Changes to a designed minibinder for CutC and their predicted effects

The target is the copper homeostasis protein CutC from Gammaproteobacteria, and the sequence used here may be one domain of it. Neither the structures nor the outcomes described below were measured at the bench; all of them are computed predictions, so whether any of these designs binds is unknown.

The target chain is: DFHYDALETELMLRDIAQCRALGCDGVVIGALDVQGGIDLALCRELVQAAGPLQVTFHRAFDAARDLPAALEQVIGLGCQRVLTSGGQVSAEAGAEVLAGLVTQAKGRISVMAGAGLGPANIAAIARRTGCTELHASAKGLRRSVMQFQNPALRGLDPDWSQTATATVAALRQALDGAR

The binder is a minibinder of 75 residues, and its starting sequence is: RYRLSLDVDDEAAADLGLVVPPPPRNREERAEAIRSLLEQARARLDPDDVLVFVISVPFVEGEPDPFSGFHLHRR

Co-folded model of the target and the binder:
């Protein structure tokens, strides 16, 4: 539920400091208060700790009670991007909300579409929403097949072994073609 | 140009040709893992792509904290 205690806060600050000291390009944060708003006090601390690093607000955003209001809060924190599915289970389901958030943002923050993006839908979602940054899993289908372990696991067709490299290439090709 | 952001676990990283260290047991090992991944990723990243890693040390609370992600991209 994205609410954190003092010990968890200290761990986050230490992790951010380490990423900063080692030269990472950015960090991913997100926290909500018990009312479903952005935990501004904590997030300000995290952004301050990140210093010059880019800050992405993660999908905790989708759990906020009022997404348009939360967007203004995330912009006010100084985050460079927000990862969101428009408050829905997937970016496809949330595409209209995502498009509204992109319009509201007016370039002040990058609204990065995420959740449920794959090669078959990523280009269409980019066009529908106006999002220019899109987030997908590089994980291959291999894990899905293993999770479906049963005594009849005699694999039948090799398409259950698609690698992350092939998936990433397909995502990139779909986006390149959408231009 | 669209920017592709990717959530990468150990198996996906290996498929992308990255040598992923074992999960760190402490913050020194986390630093070494991050350093290794930064060097490898910057040698291989497409400038328009971002790789997101989650690397955490569970020792303090006994739970893997949901934050600890960092991302890499070239500008």
């Amino acid at each position: 539920d994205f609410h954190y205690d003092a010990l968890e806060t200290e761990l986050m600050l230490r992790d951010i400091a380490q990423c900063r000291a080692l030269g990472c390009d950015g960090v991913v944060i997100g926290a909500l208060d018990v009312q479903g708003g952005i935990d501004l006090a904590l997030c300000r601390e995290l952004v301050q700790a990140a210093g010059p690093l880019q800050v992405t607000f993660h999908r905790a955003f989708d759990a906020a009670r009022d997404l348009p209001a939360a967007l203004e809060q995330v912009i006010g924190l100084g985050c460079q991007r927000v990862l969101t599915s428009g408050g829905q289970v997937s970016a496809e389901a949330g595409a209209e909300v995502l498009a509204g958030l992109v319009t509201q943002a007016k370039g002040r923050i990058s609204v990065m579409a995420g959740a449920g993006l794959g090669p078959a839908n990523i280009a269409a979602i980019a066009r529908r929403t106006g999002c220019t940054e899109l987030h997908a899993s590089a994980k291959g289908l291999r894990r899905s097949v293993m999770q479906f372990q049963n005594p009849a696991l005699r694999g039948l067709d090799p398409d259950w072994s698609q690698t992350a490299t092939a998936t990433v290439a397909a995502l990139r090709q779909a986006l390149d073609g959408a231009r | 140009r669209y920017r592709l952001s990717l959530d990468v676990d150990d198996e996906a990283a290996a498929d992308l040709g990255l040598v992923v260290p074992p999960p760190p047991r402490n913050r020194e090992e986390r630093a070494e893992a991050i350093r290794s991944l930064l060097e490898q990723a910057r040698a291989r990243l497409d400038p328009d792509d971002v790789l997101v890693f989650v690397i955490s040390v569970p020792f303090v609370e006994g739970e893997p904290d949901p934050f600890s992600g960092f991302h890499l991209h070239r500008r």

In the starting model, the binder's first strand (Arg3 to Asp7) runs beside the target's strand segment from Thr132 to Ala136, pairing backbone to backbone. Its first helix places Asp15 near the target's Arg142, Ala164 and Thr165. Its second helix lies against the target helix that contains Asp15, Gln18 and Leu22, and its third strand reaches the target's Cys24 to Val27. The site is therefore mixed: strand edges that can pair, greasy patches around Leu22 and Val168, and charges of both signs. Each mutant below is compared with the running best, which at the outset is the starting design.

The first mutant carries two replacements, Arg3 to Gln in the first strand and Phe67 to Tyr in a loop. Together they are predicted to destabilize the complex, and the starting design remains the running best. Arg3 forms a salt bridge with the target's Glu133, while Phe67 only grazes the target's Met12 and Val28. The model does not settle on a reliable pose for the mutant, so its new contacts cannot be read. Losing a positive charge beside Glu133 may contribute, but the two replacements are not separated.

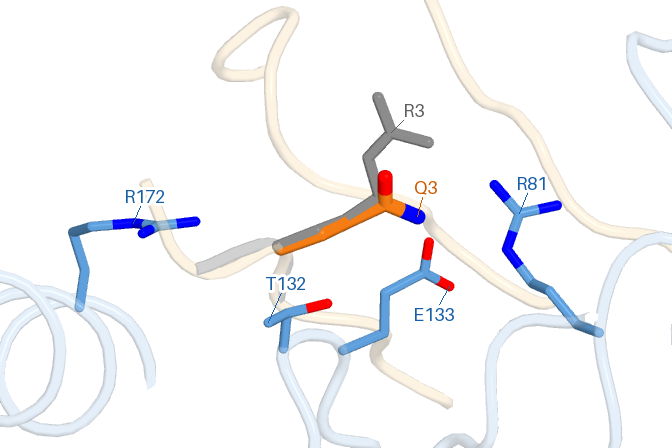
Close-up of Arg3 to Gln, with the old side chain in gray, the new one in orange and the target's Arg81, Thr132, Glu133 and Arg172 in blue. Dashes in these pictures mark polar contacts in a single prediction; the text goes by what most predictions agree on, which may be fewer bonds.

The next mutant combines Arg1 to Glu, in the N-terminal loop, with Arg42 to Lys, in the second helix. The pair is predicted to destabilize the complex, and the running best does not change. In the starting design, Arg1 forms a salt bridge with the target's Asp176, and Arg42 forms one with Asp25 while its side chain also hydrogen-bonds to the backbone of Gly23. Again no trustworthy pose emerges. Glu1 would put a negative charge where Asp176 favors a positive one, which is a plausible reason, though Lys42 may share in the effect.

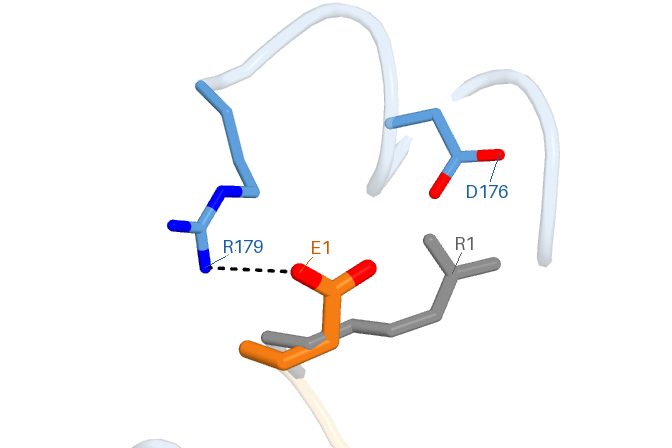
Close-up of Arg1 to Glu, with the target's Asp176 and Arg179.

Arg3 to Gln returns in the next mutant, now with Arg35 to Pro in the second helix and Glu63 to Leu in a loop. This set is predicted neither to stabilize nor to destabilize the complex appreciably, and it is not carried forward. Gln3 keeps the strand pairing with the target's Thr132 and Leu134 and exchanges the salt bridge with Glu133 for a hydrogen bond. Pro35 packs against Leu22, which Arg35 only grazed, and Leu63 removes a negative charge from near the target's Glu8. Meanwhile the pose shifts, and the binder's Arg30 loses its salt bridge with the target's Asp15. Gains and losses may roughly cancel, and Gln3 seems tolerable in this company.

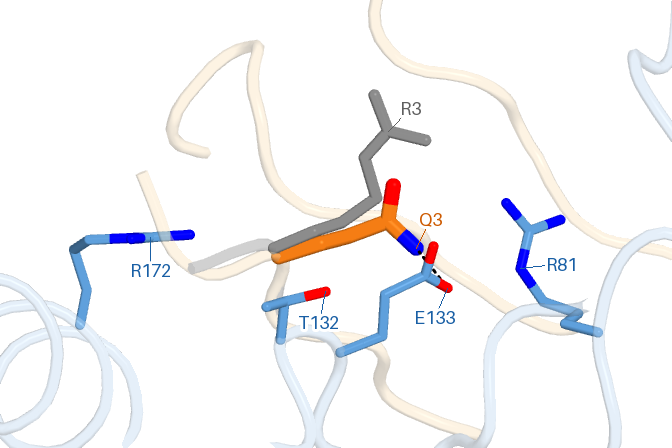
Close-up of Arg3 to Gln in this second combination, with the target's Arg81, Thr132, Glu133 and Arg172.

Another mutant joins Glu61 to Leu, in a loop, and Phe70 to Gln, in the third strand. It is predicted to destabilize the complex, so the starting design stays in place. Glu61 has no steady contact with the target, whereas Phe70 packs against Cys19 and Cys24. The mutant's own pose is too uncertain to interpret. Replacing a large aromatic side chain with a polar one at a packed position may be the cause, but Leu61 cannot be excluded.

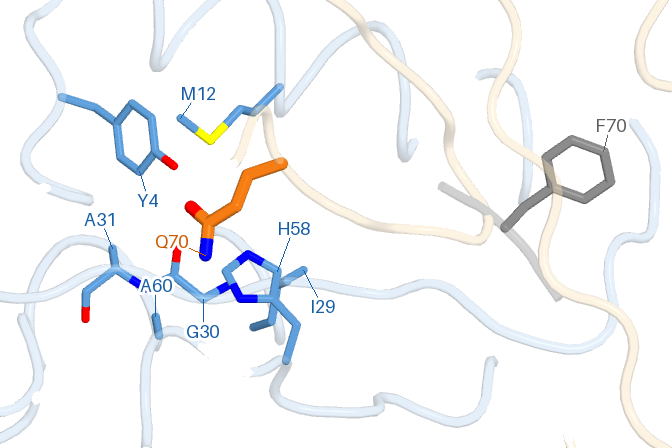
Close-up of Phe70 to Gln, laid onto the earlier design's pose, with the target's Tyr4, Met12, Ile29, Gly30, Ala31, His58 and Ala60.

A single replacement follows, Ser56 to Val, in a loop after the second strand. It is predicted to stabilize the complex by a large margin and becomes the running best. Ser56 touches nothing steadily, but Val56 packs among the target's Met12, Ile16, Val27 and Ile29 and pairs backbone to backbone with Val28. The whole pose shifts, and the binder's Val52 now pairs with the target's Asp25. Some hydrogen bonds from the binder's Ser5, Asp7 and Asp15 are lost. The likely reason is that a greasy side chain suits this greasy pocket.

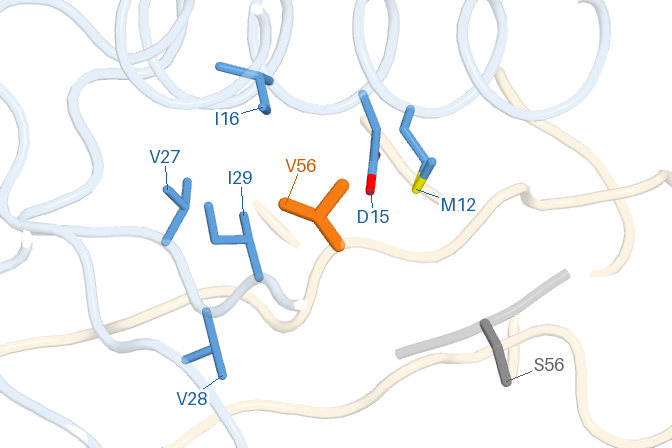
Close-up of Ser56 to Val, with the old binder laid onto the new pose, and the target's Met12, Asp15, Ile16, Val27, Val28 and Ile29.

The next mutant has three replacements: Val20 to Pro in a loop, Val56 back to Ser, and His71 to Leu in the third strand. It is predicted to destabilize the complex, and the running best keeps Val56. Residue 20 has no steady target contact in either form. Ser56 gives up all the contacts that Val56 makes, and Val52 loses its pairing with the target's Asp25. Leu71 pairs with the backbone of Asp25 and Gly26 but no longer packs against Val28 and His135. The loss of greasy packing at position 56 is a reasonable explanation, although three changes came together.

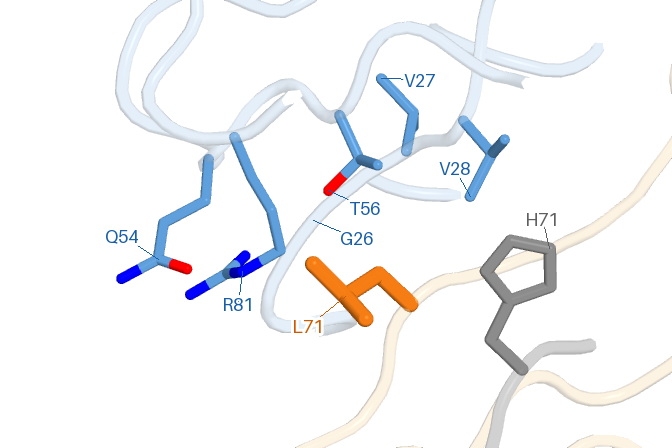
Close-up of His71 to Leu, with the old binder laid onto the new pose, and the target's Gly26, Val27, Val28, Gln54, Thr56 and Arg81.

Ser5 to Ala in the first strand, Glu11 to Arg in the first helix and Val52 to Ala in the second strand make up the following mutant. The prediction is a destabilized complex, and nothing is carried forward. Ala5 keeps its packing and strand pairing but loses the hydrogen bond to the target's His135. Arg11 now sits near the target's Arg142, where like charges should repel, and this may explain part of the loss. Ala52 keeps the same listed contacts as Val52.

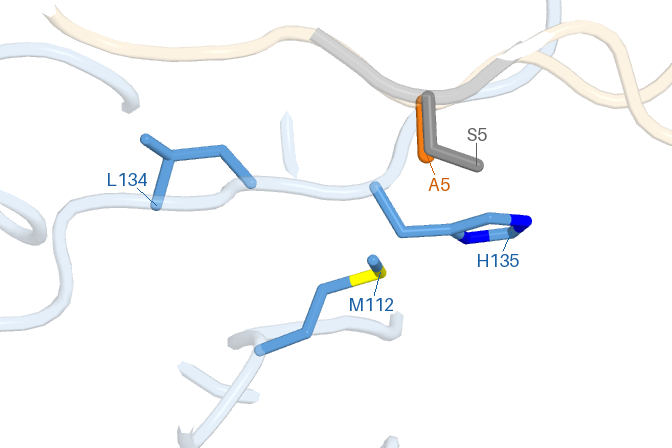
Close-up of Ser5 to Ala, with the target's Met112, Leu134 and His135.

Gly69 to Ser, in the third strand, is tested alone. It is predicted to leave the stability of the complex about where it was, and the running best stands. Neither Gly69 nor Ser69 holds a steady contact with the target. Elsewhere, the binder's Asp7 gains pairing with Ala138 and loses packing on Ser137, a small exchange that fits a small effect.

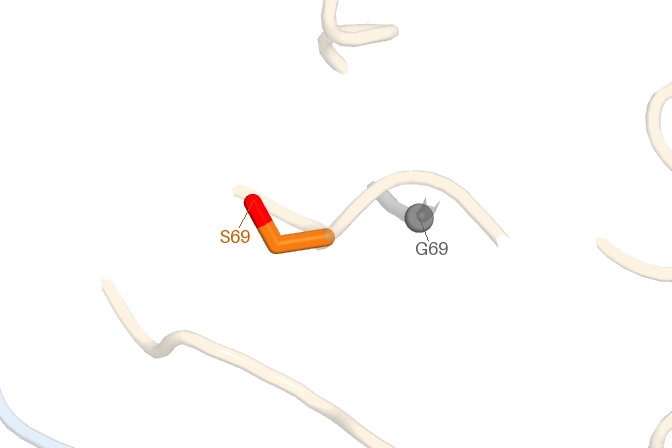
Close-up of Gly69 to Ser, where no target residue is close enough to be drawn.

The next mutant pairs Tyr2 to Pro, in the N-terminal loop, with Arg27 to Trp, in the second helix. Together they are predicted to stabilize the complex, and the mutant becomes the running best. Tyr2 packs on several target residues, including Ala126, Leu134 and Leu175; Pro2 keeps only Leu175 and adds a backbone hydrogen bond to Arg172. Arg27 makes a salt bridge with the target's Asp15, which Trp27 replaces with packing on Arg14 and Asp15. The broad aromatic surface of Trp may account for the gain, but the pair is not separated.

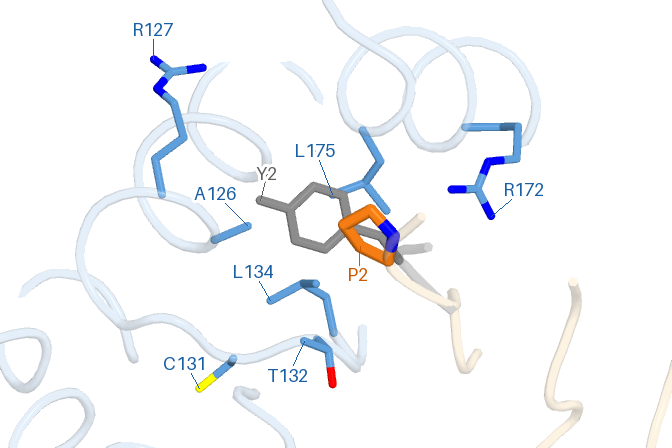
Close-up of Tyr2 to Pro, with the target's Ala126, Arg127, Cys131, Thr132, Leu134, Arg172 and Leu175.

Glu11 to Asp in the first helix and His71 to Ile in the third strand come next. The complex is predicted to be about as stable as before, and the running best is retained. Glu11 packs on the target's Trp160, while Asp11 forms salt bridges with Arg142 and Arg143. Ile71 still packs on His135 but loses Val28. The added charge pairing may offset the lost packing.

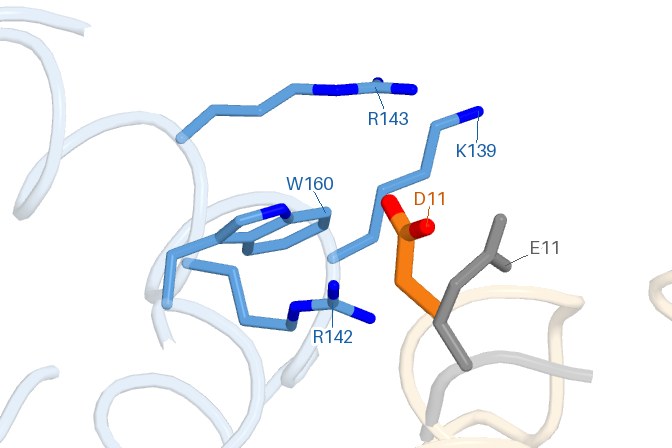
Close-up of Glu11 to Asp, with the target's Lys139, Arg142, Arg143 and Trp160.

Three replacements are then combined: Arg1 to Gln in the N-terminal loop, Asp7 to Tyr in the first strand and Arg35 to Ile in the second helix. They are predicted to destabilize the complex severely, and none is kept. Gln1 loses the salt bridge with the target's Asp176 and bonds to Arg179 instead. Tyr7 keeps strand pairing but loses the hydrogen bond to His135. Ile35 packs on Leu22 just as Arg35 does. The loss of charge at position 1 is one likely contributor, but the shares cannot be divided.

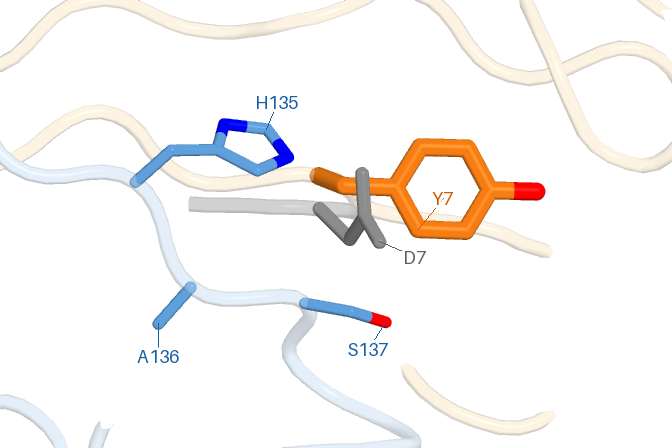
Close-up of Asp7 to Tyr, with the target's His135, Ala136 and Ser137.

Ser5 to Gly, in the first strand, is a lone replacement. A large destabilization of the complex is predicted, and Ser5 stays. Ser5 packs on the target's Met112 and His135, hydrogen-bonds to His135 and pairs with Leu134 and Ala136. Gly5 holds none of these contacts, and the pose shifts. Gly has no side chain to pack or bond with, which probably helps to explain the loss.

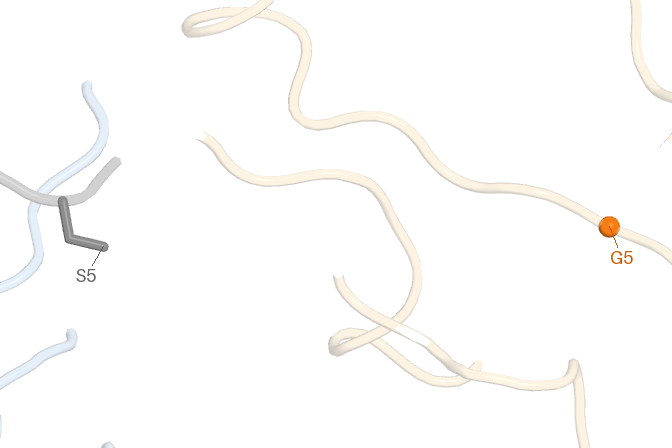
Close-up of Ser5 to Gly, with the old binder laid onto the new pose, where no target residue is close enough to be drawn.

The following mutant again carries Glu11 to Asp, this time with Trp27 back to Arg in the second helix. It is predicted to destabilize the complex strongly, so both positions stay as they were. Asp11 gains a salt bridge with the target's Arg142 but leaves Trp160. Arg27 regains its salt bridge with Asp15 and loses the packing on Arg14. Since Glu11 to Asp changed little in its earlier pairing, the loss of aromatic surface at position 27 is the likelier cause, though not a proven one.

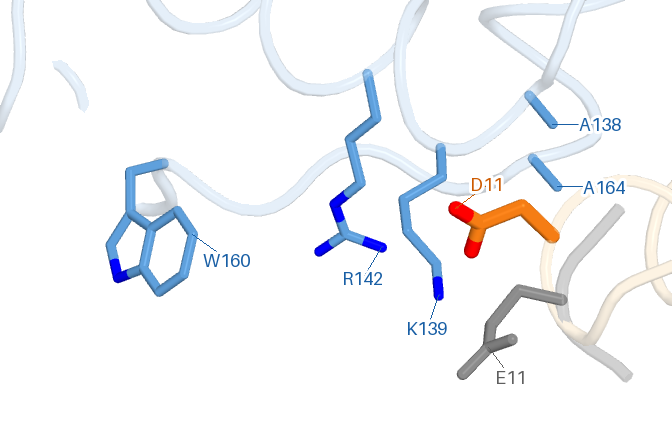
Close-up of Glu11 to Asp in this second pairing, with the target's Ala138, Lys139, Arg142, Trp160 and Ala164.

Leu38 to Arg, in the second helix, is joined by Ile55 to His, in the second strand. The mutant is predicted to destabilize the complex and is set aside. Leu38 packs on the target's Leu22 and Cys24; Arg38 instead hydrogen-bonds to the backbone of Gly23, a contact that the binder's Arg42 loses. His55 still packs on Val28. A charged side chain in place of a greasy one beside Leu22 may be the main cost.

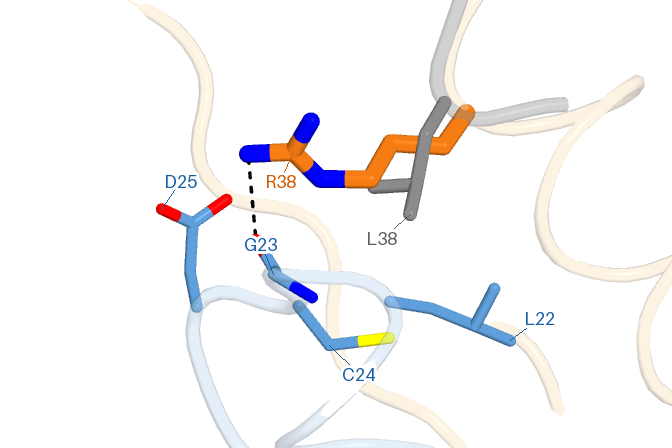
Close-up of Leu38 to Arg, with the target's Leu22, Gly23, Cys24 and Asp25.

Leu6 to Ser, in the first strand, is made on its own. It is predicted to destabilize the complex, and Leu6 is retained. Leu6 packs on the target's Ala136 and Val168, whereas Ser6 makes only slight contact with His135 and Ala136. The small polar side chain probably covers this greasy patch poorly.

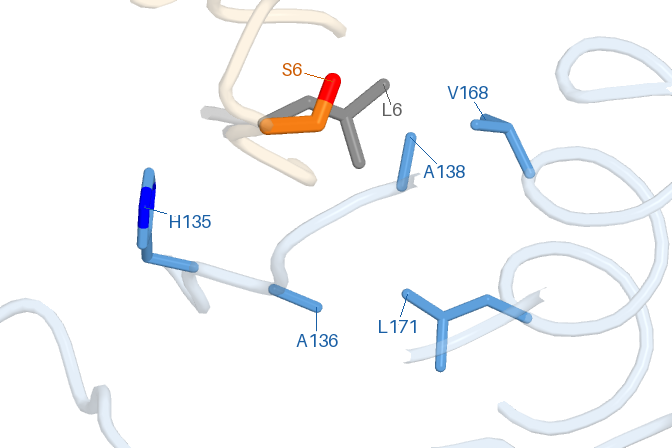
Close-up of Leu6 to Ser, with the target's His135, Ala136, Ala138, Val168 and Leu171.

Another mutant brings together Phe53 to Gln in the second strand and, in the third, His71 to Ile and His73 to Leu. It is predicted to stabilize the complex and becomes the running best. Gln53 keeps packing on the target's Gly26 and Val28 and adds a hydrogen bond to Thr56, which may suit its polar side chain. Ile71 and Leu73 lose the steady contacts their histidines made, and the binder's Asp10 gains contacts with Ser137 and Ala138. The contacts do not show which replacement brings the gain.

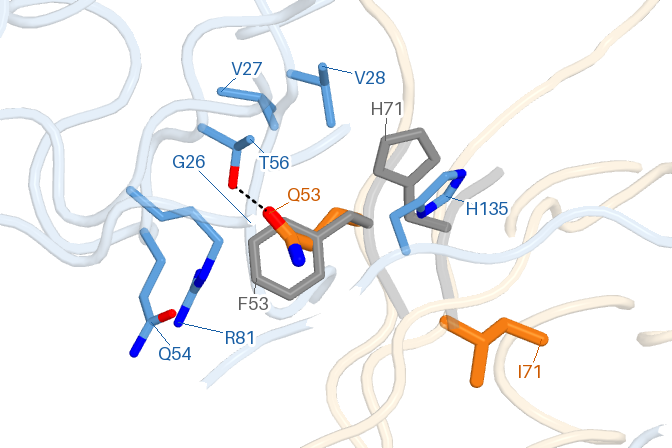
Close-up of Phe53 to Gln and His71 to Ile, with the target's Gly26, Val27, Val28, Gln54, Thr56, Arg81 and His135.

This last mutant is the best design overall, and it is predicted to form a far more stable complex than the starting design. It differs from the start by Tyr2 to Pro, Arg27 to Trp, Phe53 to Gln, Ser56 to Val, His71 to Ile and His73 to Leu. Its sequence is: RPRLSLDVDDEAAADLGLVVPPPPRNWEERAEAIRSLLEQARARLDPDDVLVQVIVVPFVEGEPDPFSGFILLRR

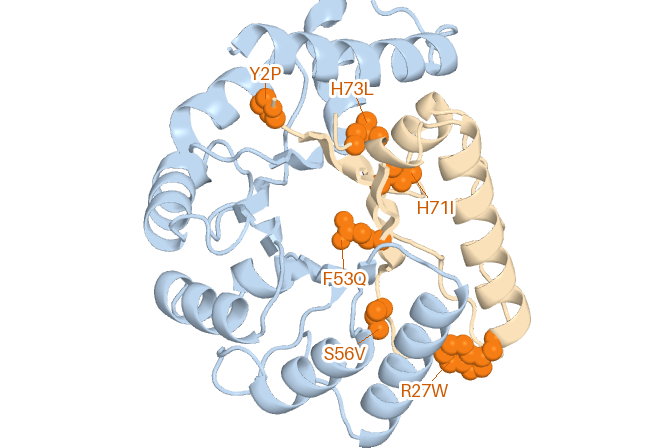
The whole final complex, with the target in pale blue, the binder in pale orange and the side chains that differ from the start as orange spheres.

The predictions favor a binder that meets this target in three ways. The first is a strand edge beside the target's Thr132 to Ala136. There, position 5 wants a small side chain that can hydrogen-bond to His135: Ser is favored, and Gly is strongly disfavored. Leu is preferred to Ser at position 6, although its packing on Val168 is absent from the final model.

The second is greasy or aromatic surface in the right places. Val56, packed among Met12, Ile16, Val27 and Ile29, has the clearest support, because it was tested alone. Leu38 beside Leu22, Phe70 in the third strand and Trp27 against Arg14 and Asp15 also appear favorable, but each was changed only alongside other residues.

The third is matched charge. Arg1 suits Asp176, and Arg42 suits Asp25. An acidic residue at position 11 suits Arg142, where Arg should be avoided. Arg3 pairs with Glu133, but Gln was tolerated there in one combination, so that charge looks helpful rather than essential. Position 53 accepts a polar Gln near Thr56, and Ile at 71 is acceptable in the combinations tried. What to avoid, on these predictions, is a bare Gly in the pairing strand, polar or charged side chains against the greasy patches, and like charges facing each other.